# Side-chain swaps in a minibinder against an MIF4G domain-containing protein

The target was an MIF4G domain-containing protein from Amniota, possibly a single domain of it: MGEPSREEYKIQSFDAETQQLLKTALKAPSLECTAACFETEDGEYFVCQRSYTNCPHLMPSRCDTQDRNPGAVDLDKVANVIVDHSLQDCVFSKEAGRMCYAIIQAESKQAGQSVFRRGLLNRLQQEYQAREQLRARSLQGWVCYVTFICNIFDYLRVNNMPMMALVNPVYDCLFRLAQPDSLSKEEEVDCLVLQLHRVGEQLEKMNAQRMDELFVLIRDGFLLPTGLSSLAQLLLLEIIEFRAAGWKMTPAAHKYYYSEVSD

The starting design was a helical minibinder of 82 residues: MKTLIELYRELKSGEISPMEFRRALMERIFRLFLGLPPSEAEEFARRLQEAGPVSREVFREAFRGFPEEDADRLYEIYEKLR

Computed backbone of the complex, before any changes:
């Protein structure tokens, strides 16, 4: 397993102290010796363990004292930092799932601890329970939250299966986006359609009845008199067609949904 | 087979005519809302357009048995999207 880089996890928007906290959390749960002596993209820090000095060809460097106490990282603080930032930065929200998964995997290997996983899920539940206040306070924050929980669902696996605990919360968020007031907002329609392209097939495999119910709302919503742009209204019809075609994406559609396309 | 988004981009770039786009849109509406098989939805859309300009009354006739309010709403969507 290679050492994850800061650029892979999209952490450049955090301040330097927080970047170091996240880098430490990503390296500290590592239980594999082979991850110990890599230079980061910054070029100034290695995770170095003196146990590699028993290999005569390895030289510890200026990082070794800093990395000797990996278990000192406050994983509750890490979970809160990730969630807080995901509510403010949708670029981070749609990429944070890999970081969260890596931290959870490393934590569980350390004597079955679940501090980060429990803290993350508790914060997701708290934000979910307050979603109407979040939406009222910041529509962008609400969209970022849905993007984040869908990204978490997409990446977090237990025995190569999505976490069952996330299925209903994700559906509930999508159902909220499919309500008439959300279907009149361009940002929420864009979010709904994009997340269904990413996770719709997997969600349907896990609960087909709820997907049927969701698409009743989407079909009824398509018929509502709204102020949506022509493109946004076509996106609702397109997602109906995409599901009917078995969630199969053409190369051109992939280019559209996974790159920015403007009118 | 092209998606509606691909066809919409082609309409805006001039690569297909408004008639071509509206025919594709009508085919999707018939298939997705009336449940017609793809070949039947395409043929129905073609024949409807060949009968003349698609007016609200022609559209309502094509959707006979569909709730009239919903057929009118589908017509308004059809007219808006070009």
């Amino acid at each position: 397993m290679g050492e994850p880089s800061r650029e892979e996890y999209k952490i450049q928007s955090f301040d330097a102290e927080t970047q170091q906290l996240l880098k430490t959390a990503l390296k500290a749960p590592s239980l594999e010796c082979t991850a110990a002596c890599f230079e980061t993209e910054d070029g100034e820090y290695f995770v170095c363990q003196r146990s590699y000095t028993n290999c005569p060809h390895l030289m510890p460097s200026r990082c070794d004292t800093q990395d000797r106490n990996p278990g000192a990282v406050d994983l509750d603080k890490v979970a809160n930092v990730i969630v807080d930032h995901s509510l403010q930065d949708c670029v981070f929200s749609k990429e944070a799932g890999r970081m969260c998964y890596a931290i959870i995997q490393a934590e569980s290997k350390q004597a079955g601890q679940s501090v980060f996983r429990r803290g993350l899920l508790n914060r997701l539940q708290q934000e979910y329970q307050a979603r109407e206040q979040l939406r009222a306070r910041s529509l962008q924050g609400w969209v970022c939250y849905v993007t984040f929980i869908c990204n978490i669902f997409d990446y977090l696996r237990v025995n190569n299966m999505p976490m069952m605990a996330l299925v209903n919360p994700v559906y509930d968020c999508l159902f909220r986006l499919a309500q008439p007031d959300s279907l009149s907002k361009e940002e929420e329609v864009d979010c709904l359609v994009l997340q269904l392209h990413r996770v719709g097939e997997q969600l349907e495999k896990m609960n087909a009845q709820r997907m049927d119910e969701l698409f009743v709302l989407i079909r009824d919503g398509f018929l509502l008199p709204t102020g949506l742009s022509s493109l946004a209204q076509l996106l609702l019809l397109e997602i109906i067609e995409f599901r009917a075609a078995g969630w199969k994406m053409t190369p051109a559609a992939h280019k559209y949904y996974y790159s920015e396309v403007s009118d | 087979m092209k998606t509606l988004i691909e066809l919409y981009r082609e309409l805006k770039s001039g690569e297909i005519s408004p008639m071509e786009f509206r025919r594709a849109l009508m085919e999707r509406i018939f298939r997705l809302f009336l449940g017609l098989p793809p070949s039947e939805a395409e043929e129905f859309a073609r024949r409807l357009q060949e009968a003349g300009p698609v007016s609200r009354e022609v559209f309502r006739e094509a959707f006979r048995g569909f709730p009239e309010e919903d057929a009118d709403r589908l017509y308004e969507i059809y007219e808006k999207l070009r």

The site was a mostly helical surface near the target's C terminus. Its hydrophobic residues included Phe222, Leu223, Leu231, Leu234, Leu235 and Leu237, accompanied by polar ones such as Arg219, Ser230, Gln233, Glu238 and Glu241. The binder met this surface with helices 1, 2 and 5.

All structures and outcomes here were computed, not measured, and real binding may differ. Each variant carried one swap and was compared with the reference, the best design up to that point.

## 1. Y8F

The first swap removed the hydroxyl from Tyr8, which sat in binder helix 1 against the target's Ser230, Leu231 and Leu234. Predicted affinity was far lower, and the starting design remained the reference. The variant could not be placed reliably on the target. The hydroxyl may have suited the polar surroundings of Ser230, but no hydrogen bond was seen there, so the contacts did not explain so large a loss.

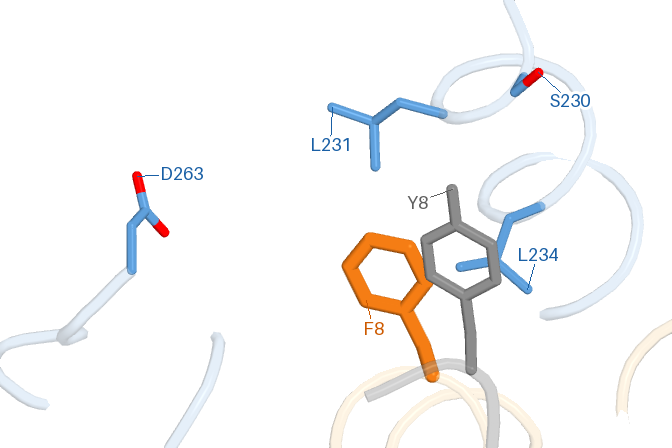
Y8F beside target Ser230, Leu231 and Leu234, with the old side chain in gray, the new one in orange and target residues in blue. Only one of the repeated predictions is pictured each time, with dashes for its possible hydrogen bonds; some don't hold up in repeat predictions, and the text doesn't count them.

## 2. I5M

Ile5, also in binder helix 1, nestled among the target's Leu234, Leu235, Glu238 and Tyr256. Replacing it with methionine was predicted to diminish binding greatly, and the swap was dropped. No dependable binding geometry emerged. Both residues are hydrophobic, which suggested that shape mattered: a long, flexible chain may not substitute for a compact, branched one.

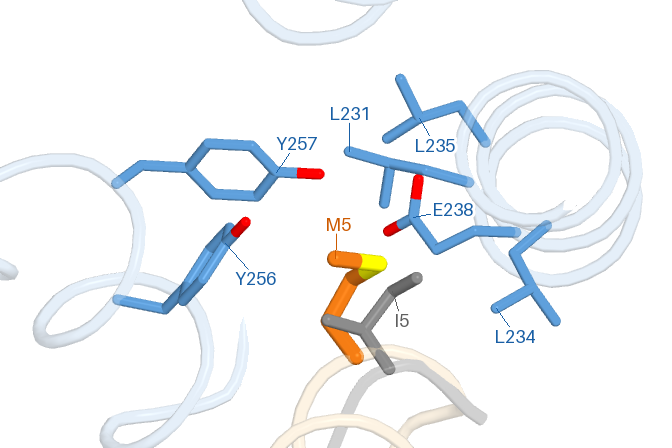
I5M among target Leu234, Leu235, Glu238 and Tyr256.

## 3. R73H

Histidine replaced Arg73 in binder helix 5. The arginine had hydrogen-bonded to the target backbone at Leu223 and Leu224 while lying against Leu223 and Pro225. This variant was expected to be a much weaker binder and was set aside. Its position on the target was uncertain. Histidine is shorter and usually neutral, and it probably could not match arginine's reach toward that backbone.

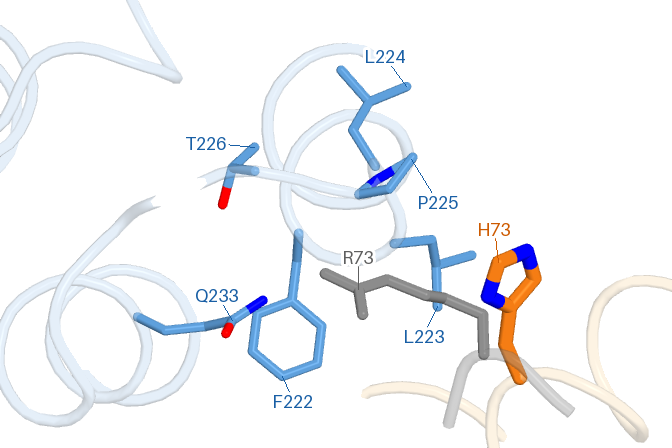
R73H overlaid on the reference pose, near target Leu223, Leu224 and Pro225.

## 4. L4I

In binder helix 1, Leu4 rested on the target's Leu237 and was exchanged for its isomer, isoleucine. The swap was predicted to boost binding, and the variant became the reference. Ile4 kept Leu237 and also touched target Glu238, while the binder's Leu32 lost contact with Leu237. Moving the branch point nearer the backbone may have fitted the same hydrophobic volume more neatly against the target helix.

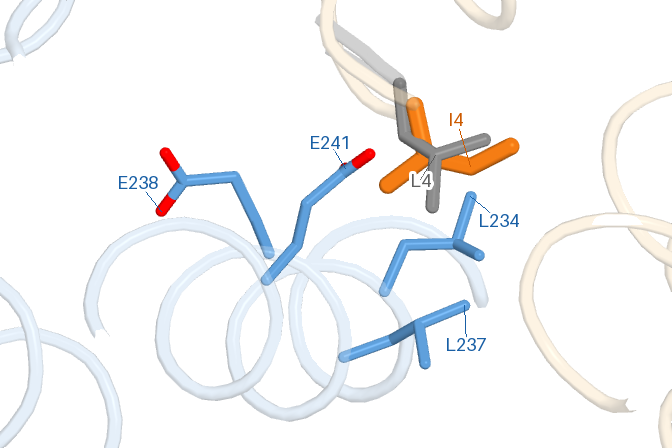
L4I with target Leu234, Leu237, Glu238 and Glu241.

## 5. I29L

The opposite exchange, isoleucine to leucine, was made at Ile29 in binder helix 2, which had no consistent contact with the target. Predicted affinity was higher, so I29L joined L4I in the reference. Leu29 reached the target's Phe222. Leucine carries its branch farther from the backbone, which plausibly brought its methyl groups up to the aromatic ring. The preferred isomer thus depended on the position.

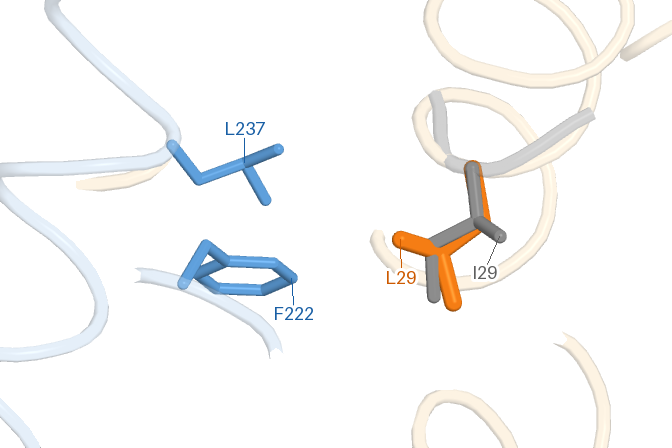
I29L next to target Phe222 and Leu237.

## 6. F33E

Phe33 of binder helix 2 lay against the target's Arg219 and Phe222. With glutamate in its place, the design was expected to be a far weaker binder, and the reference stood. The complex could not be modelled with confidence. Glutamate could in principle pair with Arg219, but losing the ring and bringing a charge up to Phe222 probably cost more than any such pairing offered.

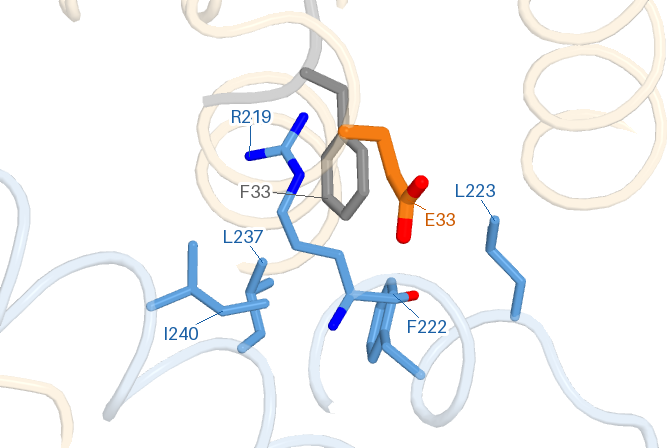
F33E overlaid on the reference pose, with target Arg219, Phe222 and Leu223.

## 7. I5E

The binder's Ile5, which by now touched target Leu231 as well as Leu234, Leu235, Glu238 and Tyr256, was changed to glutamate. Predicted affinity fell sharply, and isoleucine stayed. As with methionine, no trustworthy pose was obtained. A carboxylate would likely be poorly solvated among the leucines and repelled by Glu238. Together, the two swaps suggested that this position needed both nonpolar character and a particular shape.

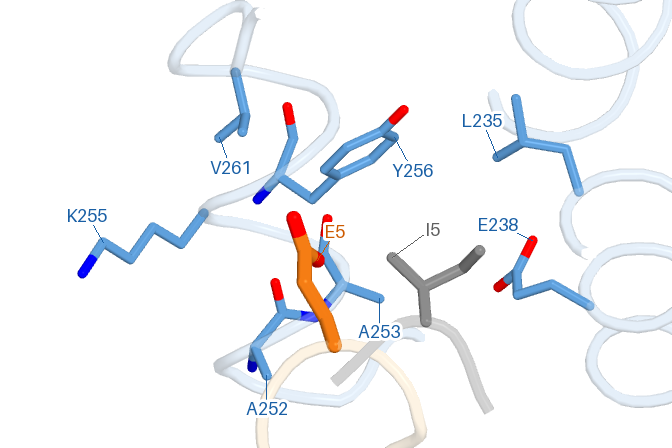
I5E overlaid on the reference pose, near target Leu235, Glu238 and Tyr256.

## 8. R31N

Arg31 in binder helix 2 formed a salt bridge with the target's Glu241. A swap to asparagine was predicted to diminish binding severely and was not kept. Asn31 made no lasting contact with the target. Elsewhere, binder Leu29 gained target Leu237, but binder Glu6, Arg28 and Leu74 lost their packing against target Ala252, Glu241 and Phe222, respectively. The penalty may therefore have reflected a wider shift of the interface, and could not be assigned to the salt bridge alone.

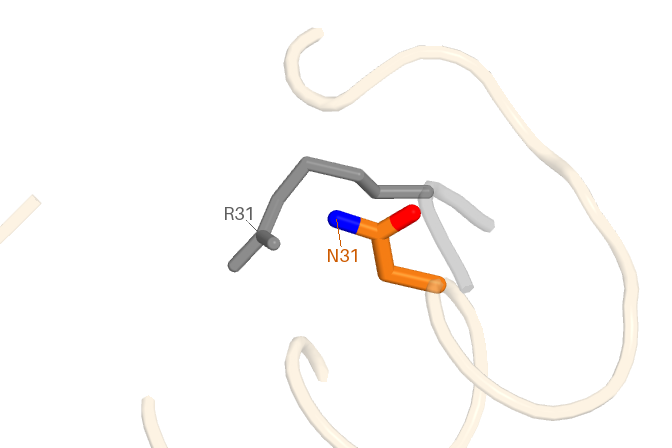
R31N, with the reference binder overlaid on the variant's pose and no target residue near enough to draw.

## 9. L81G

Near the end of binder helix 5, Leu81 covered the target's Ser230 and Leu234. Glycine removed that side chain altogether. Predicted affinity was lower, and the reference was unchanged. The binder adopted a different pose, in which Gly81 only grazed target Leu224 and Pro225. A bulky nonpolar group here seemed to help hold the helix in place on the target.

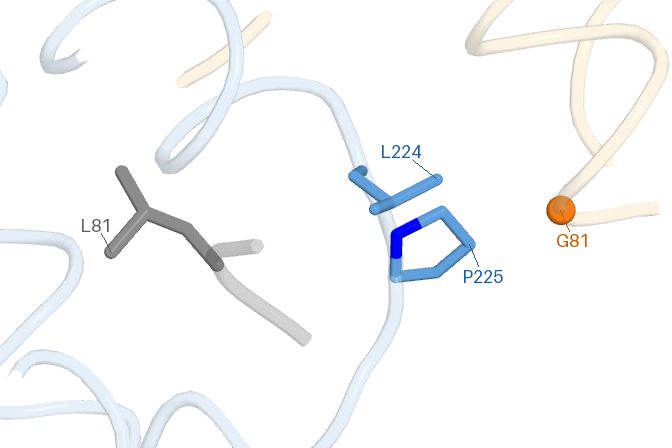
L81G, with the reference binder overlaid on the variant's pose, near target Leu224 and Pro225.

## 10. I77W

Tryptophan replaced Ile77, which faced the target's Phe222, Leu223 and Gln233 from binder helix 5. The variant was expected to bind about as well as the reference and was not adopted. Trp77 kept Phe222 and Gln233 but traded Leu223 for Leu234. Binder Phe33 picked up target Ile240, and binder Phe66 picked up Leu223. Meanwhile binder Asp70 left Leu223, binder Leu81 left Ser230, and binder Lys80 lost its hydrogen bond to Gln233. The large ring was apparently accommodated, with gains and losses roughly cancelling.

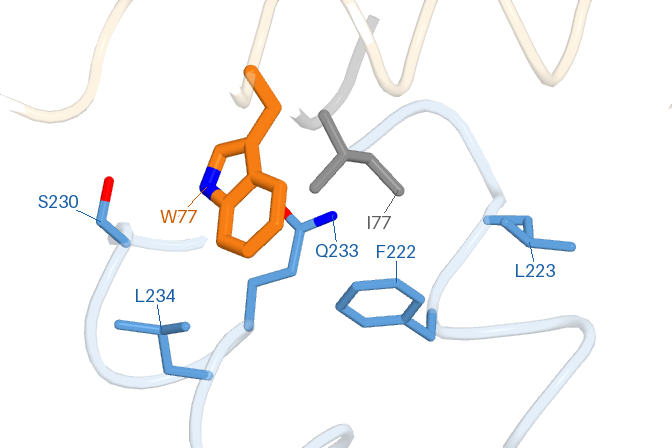
I77W amid target Phe222, Leu223, Gln233 and Leu234.

## 11. E79L

Glu79 in binder helix 5 had no persistent partner on the target and was changed to leucine. Predicted affinity was much lower, so glutamate was retained. Leu79 did not engage the target either, yet binder Ile5, Arg28 and Ile77 lost their packing against target Leu231, Glu241 and Gln233, respectively. No direct contact accounted for this. The glutamate may have supported the binder's own structure.

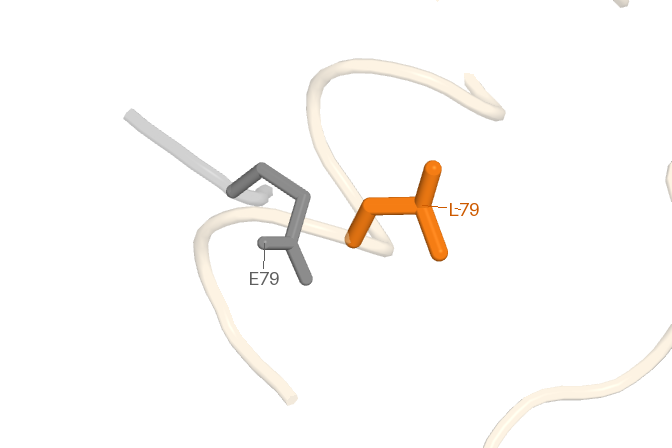
E79L, with no target residue close enough to be shown.

## 12. L81F

The binder's Leu81, still lying over target Ser230 and Leu234, was this time replaced by phenylalanine. The variant was expected to be a stronger binder and became the reference, with L4I and I29L carried along. Phe81 touched the same residues, so its broader ring probably covered them more fully. That reading agreed with the glycine variant: among the residues tried here, more nonpolar surface went with higher predicted affinity.

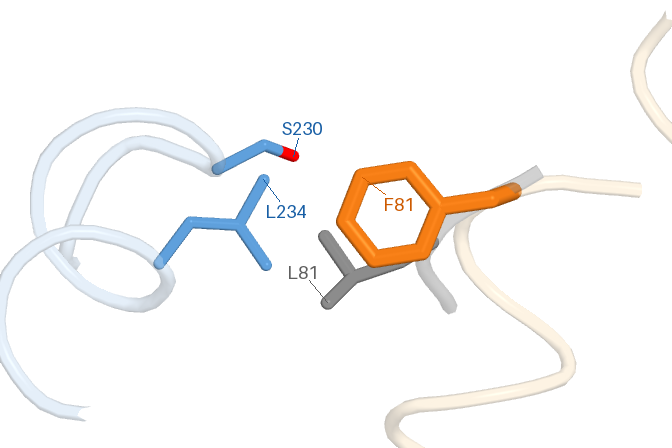
L81F against target Ser230 and Leu234.

## 13. K80A

Lys80 in binder helix 5 donated a hydrogen bond to the target's Gln233. Trimming it to alanine left predicted affinity about the same, and the reference kept lysine. Ala80 had no regular target contact. A hydrogen bond from a flexible lysine may bring little net benefit, because water competes for both partners.

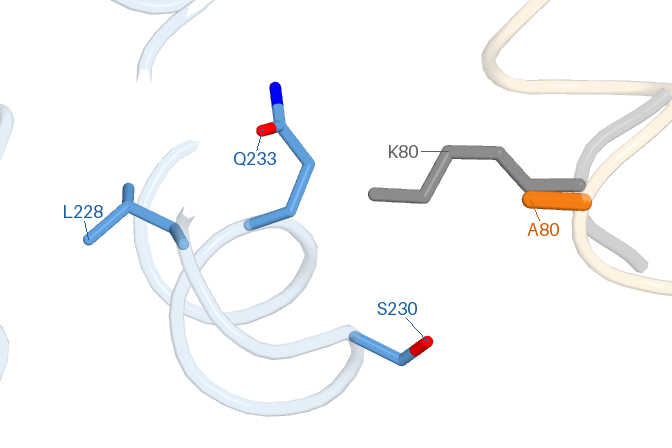
K80A near target Leu228, Ser230 and Gln233.

## 14. R31H

Histidine took the place of binder Arg31, a salt-bridge partner of target Glu241. The swap was predicted to have little effect on binding and was not carried forward. His31 held no stable contact with the target, so the bridge appeared dispensable in this design. Asparagine had also lost it, with a far worse result. The contacts did not settle why, and since Phe81 had arrived in between, either the side chain or the background could have made the difference.

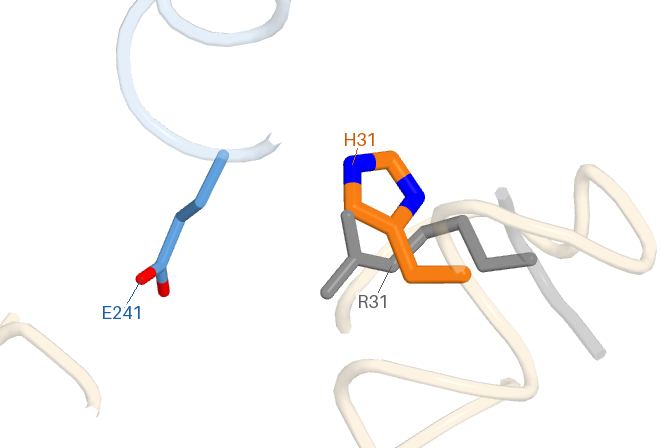
R31H with target Glu241.

## 15. K80G

Binder Lys80, hydrogen-bonded to target Gln233, was next changed to glycine. Expected binding was essentially level with the reference, which stayed in place. Gly80 lost the hydrogen bond, while binder Phe33 gained contact with target Leu223. As with alanine, the lysine side chain seemed to contribute little. Glycine often destabilizes helices, but was perhaps tolerated so near the end of the chain.

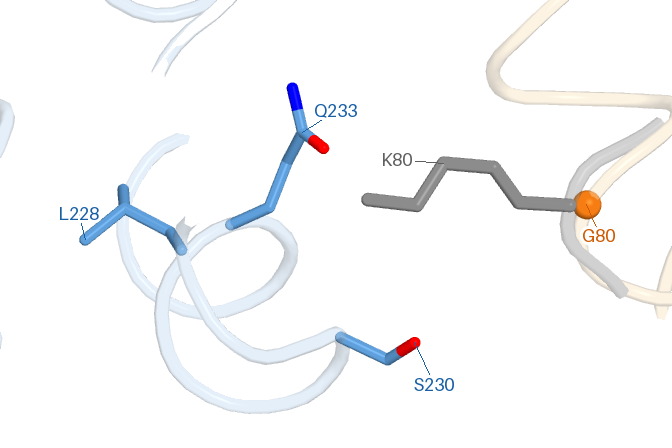
K80G beside target Leu228, Ser230 and Gln233.

## 16. R28G

Arg28 in binder helix 2 both lay along the target's Glu241 and formed a salt bridge with it. Swapping it for glycine was predicted to diminish binding, so arginine remained. Gly28 offered the target no sustained contact, and binder Ile4 lost touch with target Leu234. Lost charge pairing, lost packing and a more flexible helix were all plausible causes, which this swap could not separate.

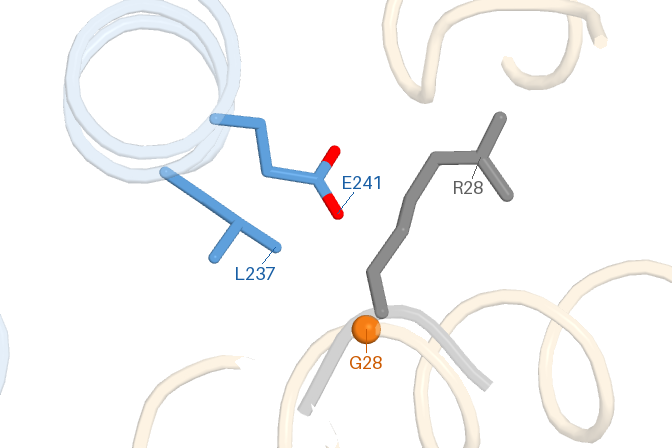
R28G next to target Leu237 and Glu241.

## 17. R9M

In binder helix 1, Arg9 leaned on the target's Tyr256 and was replaced by methionine. Predicted affinity hardly moved, and the swap was not retained. Met9 touched target Leu231 instead, apparently exchanging one contact for another of similar worth.

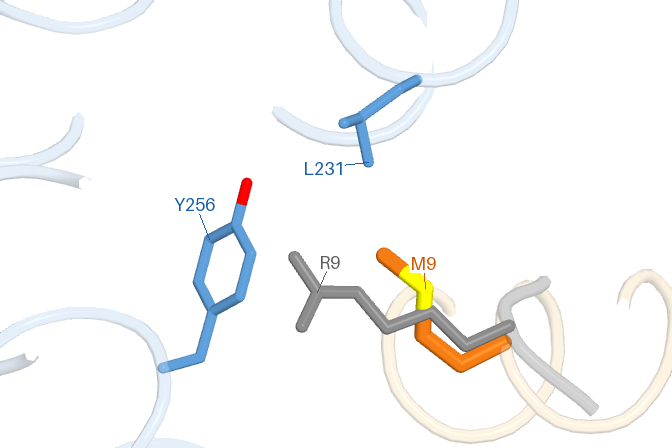
R9M with target Leu231 and Tyr256.

## The best design and what the target wants

The best design carried L4I, I29L and L81F: MKTIIELYRELKSGEISPMEFRRALMERLFRLFLGLPPSEAEEFARRLQEAGPVSREVFREAFRGFPEEDADRLYEIYEKFR

It was expected to be a far stronger binder than the starting design, and its interface was modelled with confidence. Each retained swap exchanged one hydrophobic side chain for another.

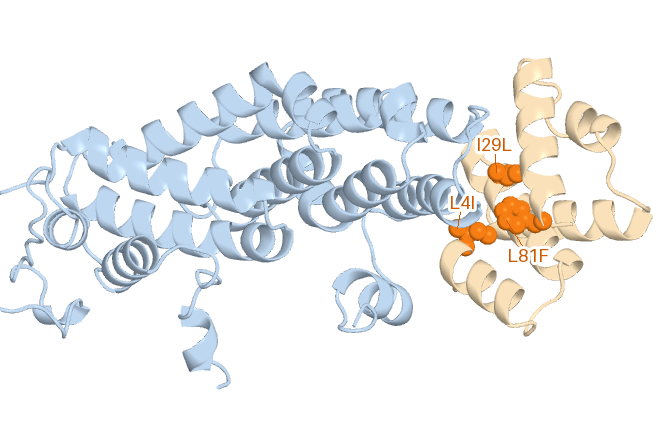
The whole final complex, with the target in pale blue, the binder in pale orange and the side chains changed by L4I, I29L and L81F as orange spheres.

The predictions favored closely fitted nonpolar side chains over the target's Phe222 and the leucines from Leu231 to Leu237. On binder helix 1, that meant branched isoleucines at positions 4 and 5, together with Tyr8, hydroxyl included. On helix 2, it meant Leu29 and the aromatic Phe33 against target Phe222. On helix 5, it meant a large hydrophobic residue at position 81 over target Ser230 and Leu234, with phenylalanine the best of those tried.

Among the binder's charged residues, the predictions favored Arg73 near target Leu223 and Pro225, Arg28 opposite target Glu241, and Glu79 despite its lack of direct contact. Binder positions 9, 77 and 80 tolerated the alternatives tried, while position 31 accepted histidine in one background but not asparagine in another.

The changes to avoid, by these predictions, were placing a negative charge at binder position 5 or 33, cutting position 28 or 81 to glycine, and shortening Arg73 to histidine. Even the mild-looking Y8F and I5M were strongly disfavored, so chemical similarity alone was a poor guide to what this surface would accept.